# A minibinder along a helix of DAD2

The binder covers a long helical surface of DAD2, an outer kinetochore protein from Peronosporaceae. A hydrophobic stripe runs along this surface, with glutamates near both ends, and two binder helices lie against it.

Target sequence: MEGEDAAEEELRLLEAMGSVSTAMQQFNQVLAKLNRQTVELSKELGTAERQLNALYLPFQAAIYAMQSSSDRRRTTLSVPTVTAVATPDAQRTEL

Starting binder: SSEEQATERLAIKLVRNAISKLEDVIALLQDDIAKLEAQGGGGEIEKRKKKYRKLLKKVKKMLADLKAQEGALKKHLDIVIFKDALVDIINNN

Structure prediction before any mutation:
Amino acid sequence: MEGEDAAEEELRLLEAMGSVSTAMQQFNQVLAKLNRQTVELSKELGTAERQLNALYLPFQAAIYAMQSSSDRRRTTLSVPTVTAVATPDAQRTEL
Amino acid sequence: SSEEQATERLAIKLVRNAISKLEDVIALLQDDIAKLEAQGGGGEIEKRKKKYRKLLKKVKKMLADLKAQEGALKKHLDIVIFKDALVDIINNN
Repeated sequence: MEGEDAAEEELRLLEAMGSVSTAMQQFNQVLAKLNRQTVELSKELGTAERQLNALYLPFQAAIYAMQSSSDRRRTTLSVPTVTAVATPDAQRTEL
Repeated sequence: SSEEQATERLAIKLVRNAISKLEDVIALLQDDIAKLEAQGGGGEIEKRKKKYRKLLKKVKKMLADLKAQEGALKKHLDIVIFKDALVDIINNN
């Protein structure tokens, strides 16, 4: 009868909600692992940026020295604008 | 690393599974509401419709949130792939 149909529908709904809970638990476990890996990713990208800068700056200085062989340099253009692009001088490191 | 990429792909697979299960709940709720609307008004019928509509609203919000997380996970996988390629370039000098 309709009472049994309503109880059956409620059971199907509860079972579907249980399946959601299980799926969410599985996803949350992997998400916790990803959060830890995201911290490591940020560190790895920072290290890679520093390593690339270490390769690029000597190359740039060699180009500037070759272009300035006539000794017409005005200032210390061996380091044009250090990599402090997002930090005006106000965000110097600690001191 | 291939392990980091595999973890991202697993997370994407699992969030897709959770999305699929939420869509199943939404379909059941919509069907149950439609059946109650066909039965007409009554105190008990209106009480059950209100309960199901409240739950449907909450589940739809959860679905939107999970779909946004799926998008973010796909972008995060692209970043991990880019990082692995960058590390390979640096190590090969």

All structures here are computed models, so the binding outcomes are predictions, not measurements. Each trial makes replacements in the working design, the best binder so far, and is compared with it. Residues belong to the binder unless marked as the target's.

## The acidic ends and the stripe between them

Would the binder hold more firmly with tryptophan in place of Glu3, glycine in place of Leu28 and isoleucine in place of Tyr52? No, it is predicted to hold far less firmly. Glu3 originally pairs with target Lys33, while Leu28 and Tyr52 cover target Leu13. The variant cannot be placed reliably, so its contacts are unknown.

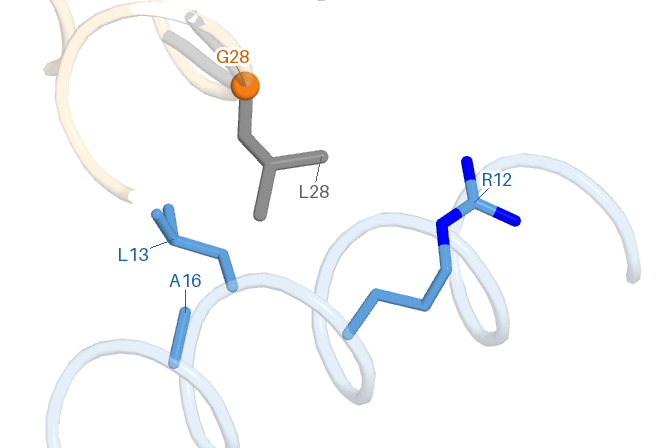
Glycine in place of Leu28, overlaid on the earlier pose near target Arg12, Leu13 and Ala16 (old gray, new orange, target blue). Only one of the repeated predictions is pictured each time, with dashes for its possible hydrogen bonds; the text goes by what most predictions agree on, which may be fewer bonds.

Are tyrosine in place of Thr7, histidine in place of both Asp32 and Lys51, and glutamine in place of Ile90 worth keeping? No, predicted binding declines. The old residues supply packing and a salt bridge to target Glu10, but without a dependable new pose the cause stays open.

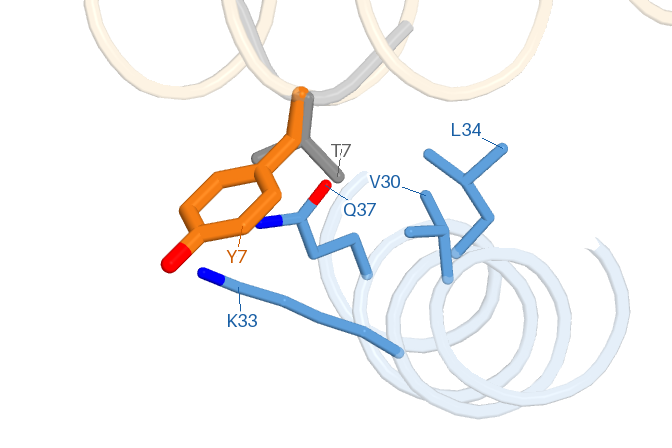
Tyrosine in place of Thr7, overlaid on the earlier pose near target Lys33, Leu34 and Gln37.

Is tryptophan in place of Leu55 bad news for binding? No, the prediction is neutral, and leucine stays. Either side chain rests against target Met17.

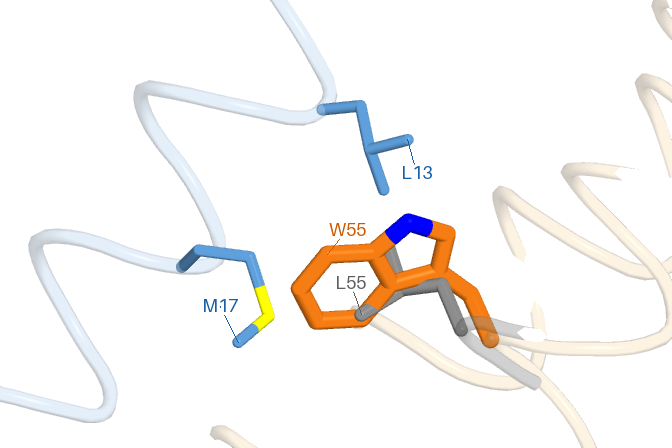
Tryptophan in place of Leu55, near target Leu13 and Met17.

True or false: glutamine in place of Glu4, valine in place of Leu22, methionine in place of Asp32 and arginine in place of Leu73 favor binding? True, as modelled, and this becomes the working design. Gln4 hydrogen-bonds to target Glu44, and Met32 lies against target Glu9, Glu10 and Leu13. Both replace acids that faced acids, so reduced repulsion plausibly helps, though no replacement is tested alone.

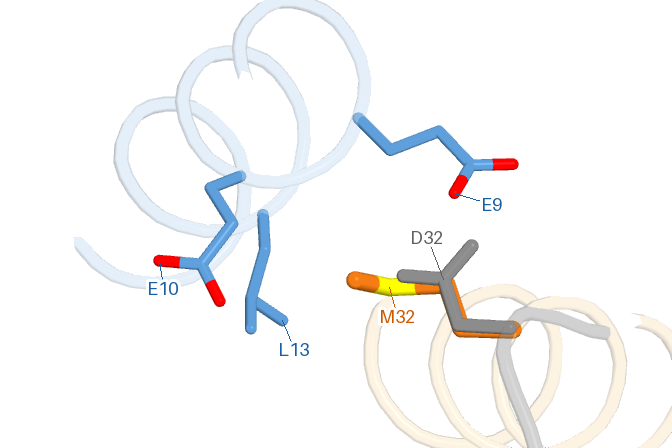
Methionine in place of Asp32, near target Glu9, Glu10 and Leu13.

Would glutamate in place of Leu10 give a firmer hold? No, the predicted hold is about the same, and leucine stays. Glutamate still meets target Val30, suggesting a tolerant position.

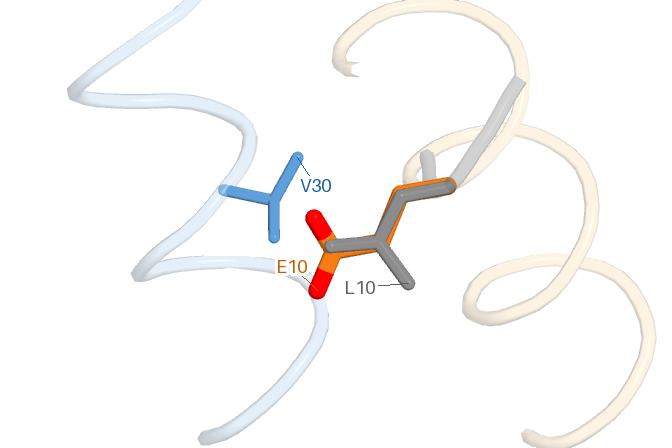
Glutamate in place of Leu10, near target Val30.

Is it worth adopting arginine in place of Glu3, alanine in place of Leu29 and glutamate in place of Lys83? No, computed binding declines. The charge reversals break salt bridges to target Lys33 and Glu44, and Ala29 falls short of target Leu13. Each loss could contribute.

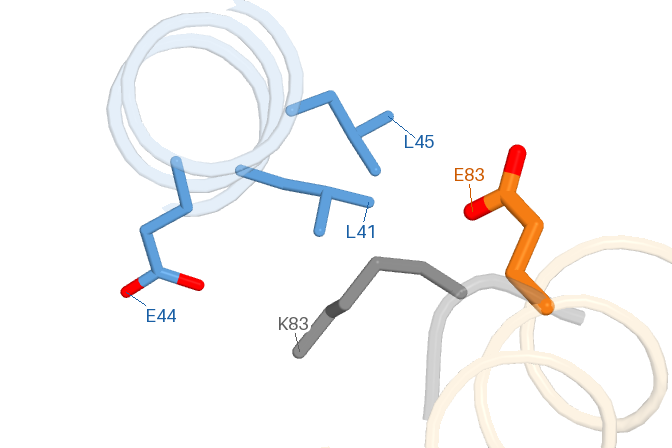
Glutamate in place of Lys83, near target Leu41, Glu44 and Leu45.

## Around target Met17 and along the flanks

Does tyrosine in place of Leu55 spell trouble? No, predicted binding hardly moves, and leucine stays. Tyrosine gives up target Met17 and only grazes target Leu13.

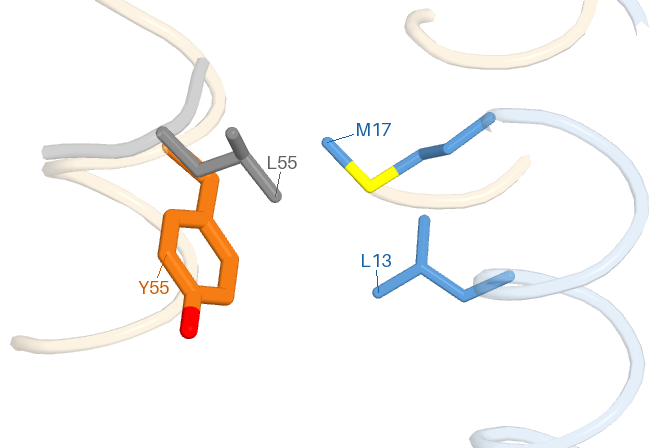
Tyrosine in place of Leu55, near target Leu13 and Met17.

True or false: tyrosine in place of Val59 favors binding? True, by prediction, and it joins the working design. Valine has no lasting target contact, whereas tyrosine reaches target Met17 and Val20. The larger side chain probably covers enough hydrophobic surface to outweigh Leu55 losing touch with that methionine.

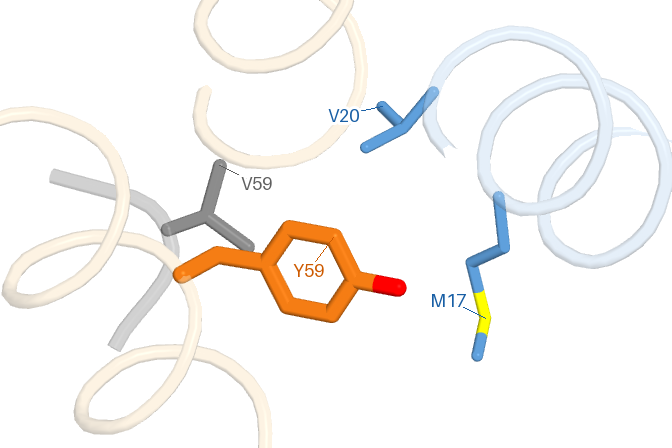
Tyrosine in place of Val59, near target Met17 and Val20.

Would the grip tighten with tyrosine in place of both Gln4 and Phe82, leucine in place of Tyr59 and glycine in place of Ile90? No, it is expected to loosen. Tyr4 gains packing and a hydrogen bond to target Thr38, but Leu59 loses target Met17 and Val20, and Gly90 loses target Ala48, Gln51 and Leu52. The losses seem to dominate.

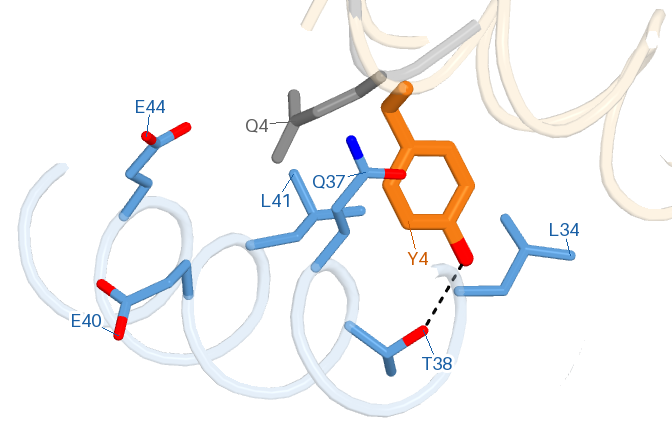
Tyrosine in place of Gln4, near target Leu34, Gln37, Thr38 and Leu41.

Do glutamate in place of Leu28, valine in place of Arg48, phenylalanine in place of Tyr59 and tyrosine in place of Leu86 deserve keeping? No, predicted binding falls sharply. Glu28 brings negative charge near target Glu9, and Tyr86 trades target Ala48 and Leu52 for target Leu45. Phe59 preserves the tyrosine's contacts, making it a less likely cause.

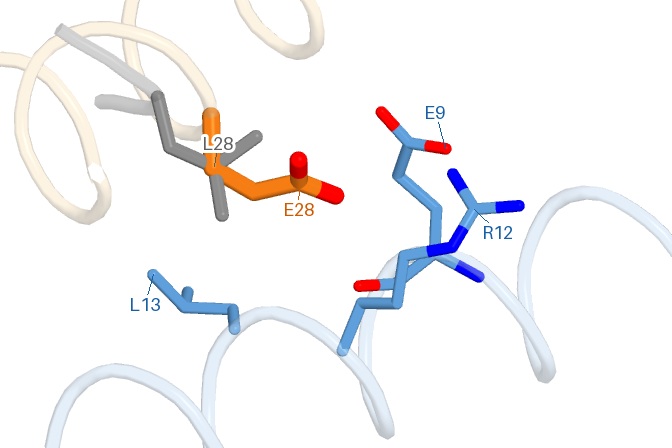
Glutamate in place of Leu28, near target Glu9, Arg12 and Leu13.

## The middle of the stripe

Is methionine in place of Leu10 bad for binding? No, the computed effect is neutral, and leucine stays. Contact with target Val30 thins at no apparent cost.

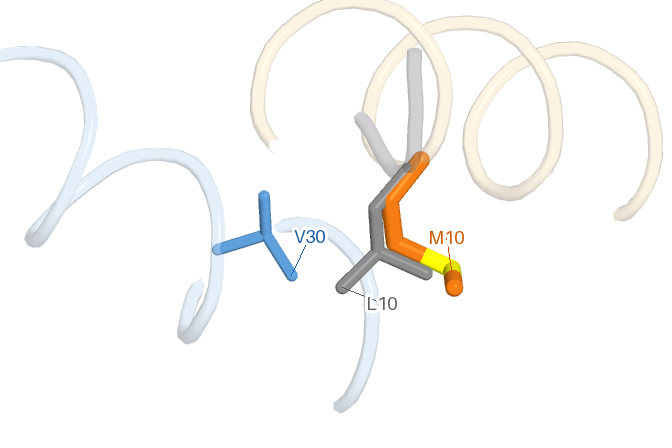
Methionine in place of Leu10, near target Val30.

True or false: leucine in place of Ala11, histidine in place of Met32 and glutamate in place of Arg73 favor binding? False; the prediction strongly disfavors them. Leu11 touches more of the stripe, but His32 loses target Leu13, and Glu73 shifts from target Leu34 to target Phe27. Crowding, or an acid against hydrophobic surface, may be responsible.

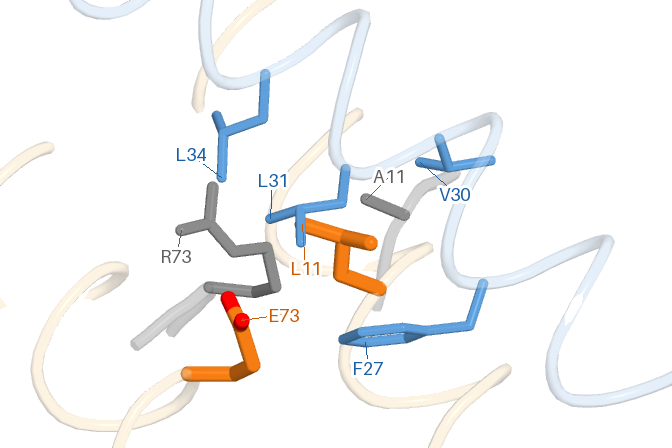
Leucine in place of Ala11 and glutamate in place of Arg73, near target Phe27 and Leu34.

Would binding be firmer with isoleucine in place of both Val15 and Arg73, alanine in place of Leu36 and lysine in place of Gln69? No, it is modelled as about equally firm, and the working design stands. Positions 15, 69 and 73 all meet target Phe27 afterward, which apparently accepts varied neighbors.

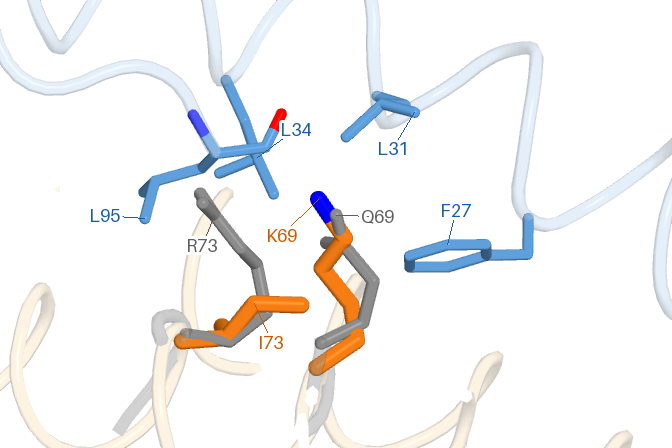
Isoleucine in place of Arg73 and lysine in place of Gln69, near target Phe27, Leu31 and Leu34.

Are isoleucine in place of Ala11, tryptophan in place of Ala18, tyrosine in place of Lys21 and leucine in place of Val22 worth adopting? No, predicted binding drops steeply. The alanines sit against target Leu34 and Ala23, where added bulk may not fit, but no trustworthy pose emerges to confirm this.

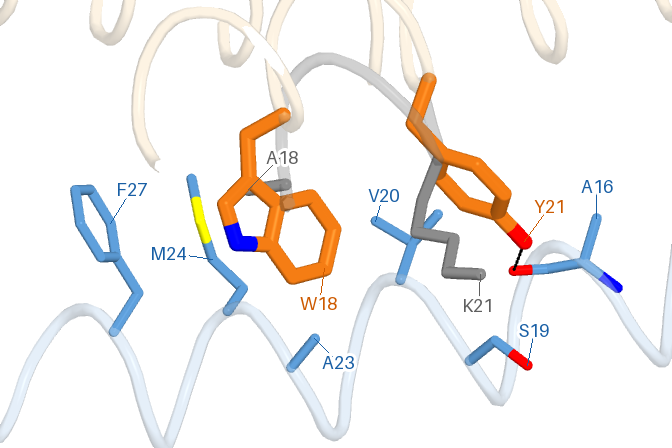
Tryptophan in place of Ala18 and tyrosine in place of Lys21, overlaid on the earlier pose near target Ser19, Val20 and Ala23.

Is it bad news to put alanine in place of Gln4, leucine in place of Ala18, phenylalanine in place of Leu29 and valine in place of Ile79? Yes, predicted binding suffers. Leu18 reaches more target residues, but the hydrogen bond to target Glu44 and the salt bridge from Lys51 to target Glu10 disappear. The extra packing apparently cannot compensate.

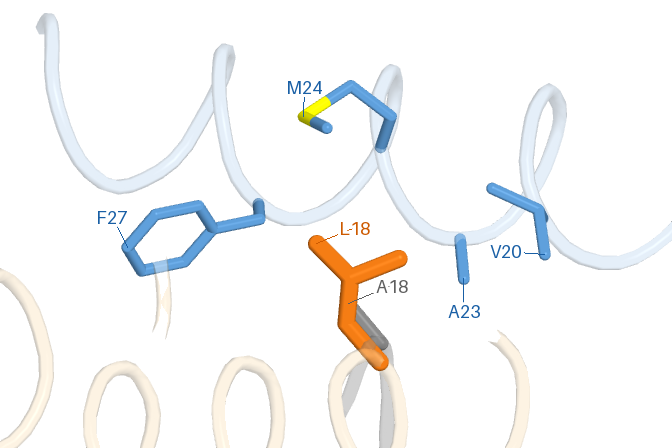
Leucine in place of Ala18, near target Val20, Ala23, Met24 and Phe27.

True or false: leucine in place of Asn17 favors binding? False; computed binding is essentially unaffected, and asparagine stays. Both merely brush target Ala23 and Gln26.

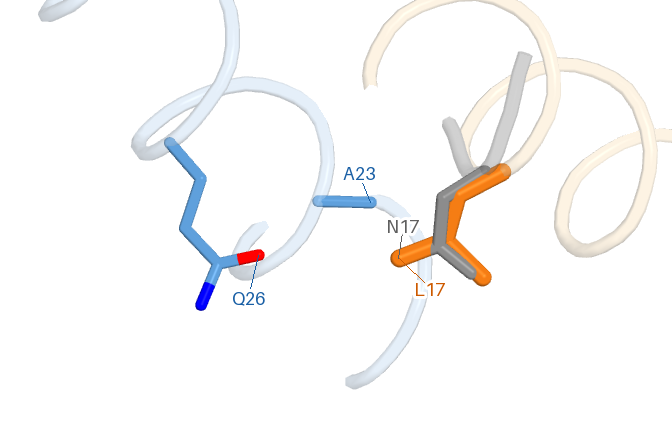
Leucine in place of Asn17, near target Ala23 and Gln26.

## From target Ala16 toward Glu44 and beyond

Would the binder hold tighter with arginine in place of both Glu3 and Val25, tyrosine in place of Leu86 and methionine in place of Ile90? No, the predicted hold is much weaker. Arginine would plausibly repel target Lys33 and sit poorly where Val25 covers target Ala16 and Met17, though the new pose is too uncertain to tell.

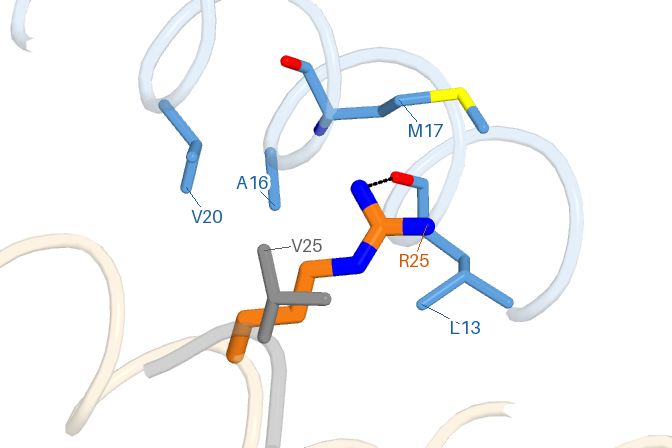
Arginine in place of Val25, overlaid on the earlier pose near target Ala16 and Met17.

Are lysine in place of Gln4, alanine in place of Glu8 and tyrosine in place of Val22 worth keeping? Yes, predicted binding improves, and all three enter the working design. Lys4 exchanges a hydrogen bond for salt bridges to target Glu40 and Glu44. Tyr22 keeps target Val20 and adds target Met24, while Ala8 eases away from target Leu34. Charge pairing and wider packing may share the credit.

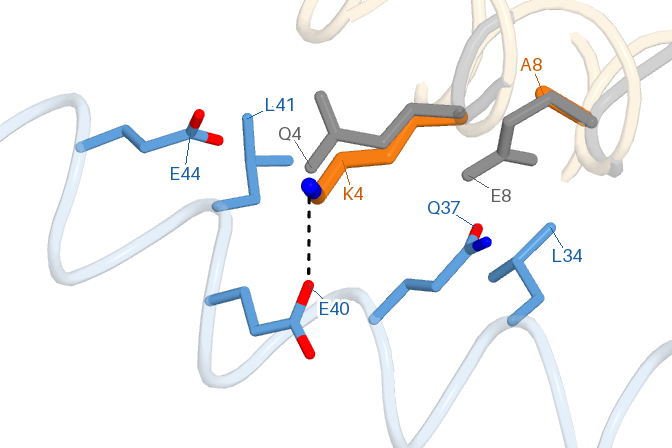
Lysine in place of Gln4 and alanine in place of Glu8, near target Leu34, Glu40 and Glu44.

## What this surface wants

The best design carries Lys4, Ala8, Tyr22, Met32, Tyr59 and Arg73, and is predicted to bind far better than the start.

Its sequence: SSEKQATARLAIKLVRNAISKYEDVIALLQDMIAKLEAQGGGGEIEKRKKKYRKLLKKYKKMLADLKAQEGARKKHLDIVIFKDALVDIINNN

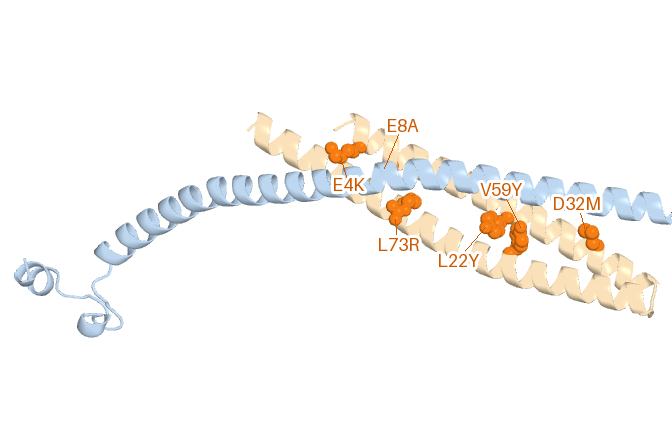
The final complex, with the target pale blue, the binder pale orange and side chains that differ from the start as orange spheres.

The predictions favor continuous hydrophobic cover along the stripe. Leu28, Leu29 and Met32 surround target Leu13, while Val25, Tyr22 and Tyr59 span target Ala16 to Met24. Leu14 and Val15 meet target Phe27, and Leu86 and Ile90 meet target Ala48. An aromatic ring at position 59 has the clearest support, since tyrosine helps there on its own. Positions 10, 17 and 55 tolerate the replacements tried.

They also favor complementary charges: lysines at 35 and 51 for target Glu9 and Glu10, lysines at 4 and 83 around target Glu44, and Glu3 for target Lys33. They lean against acids facing either acidic end, a charge at 25, bulk at 11 and 18, and trimming 28, 29 or 90, although each of these cautions rests on replacements made in groups.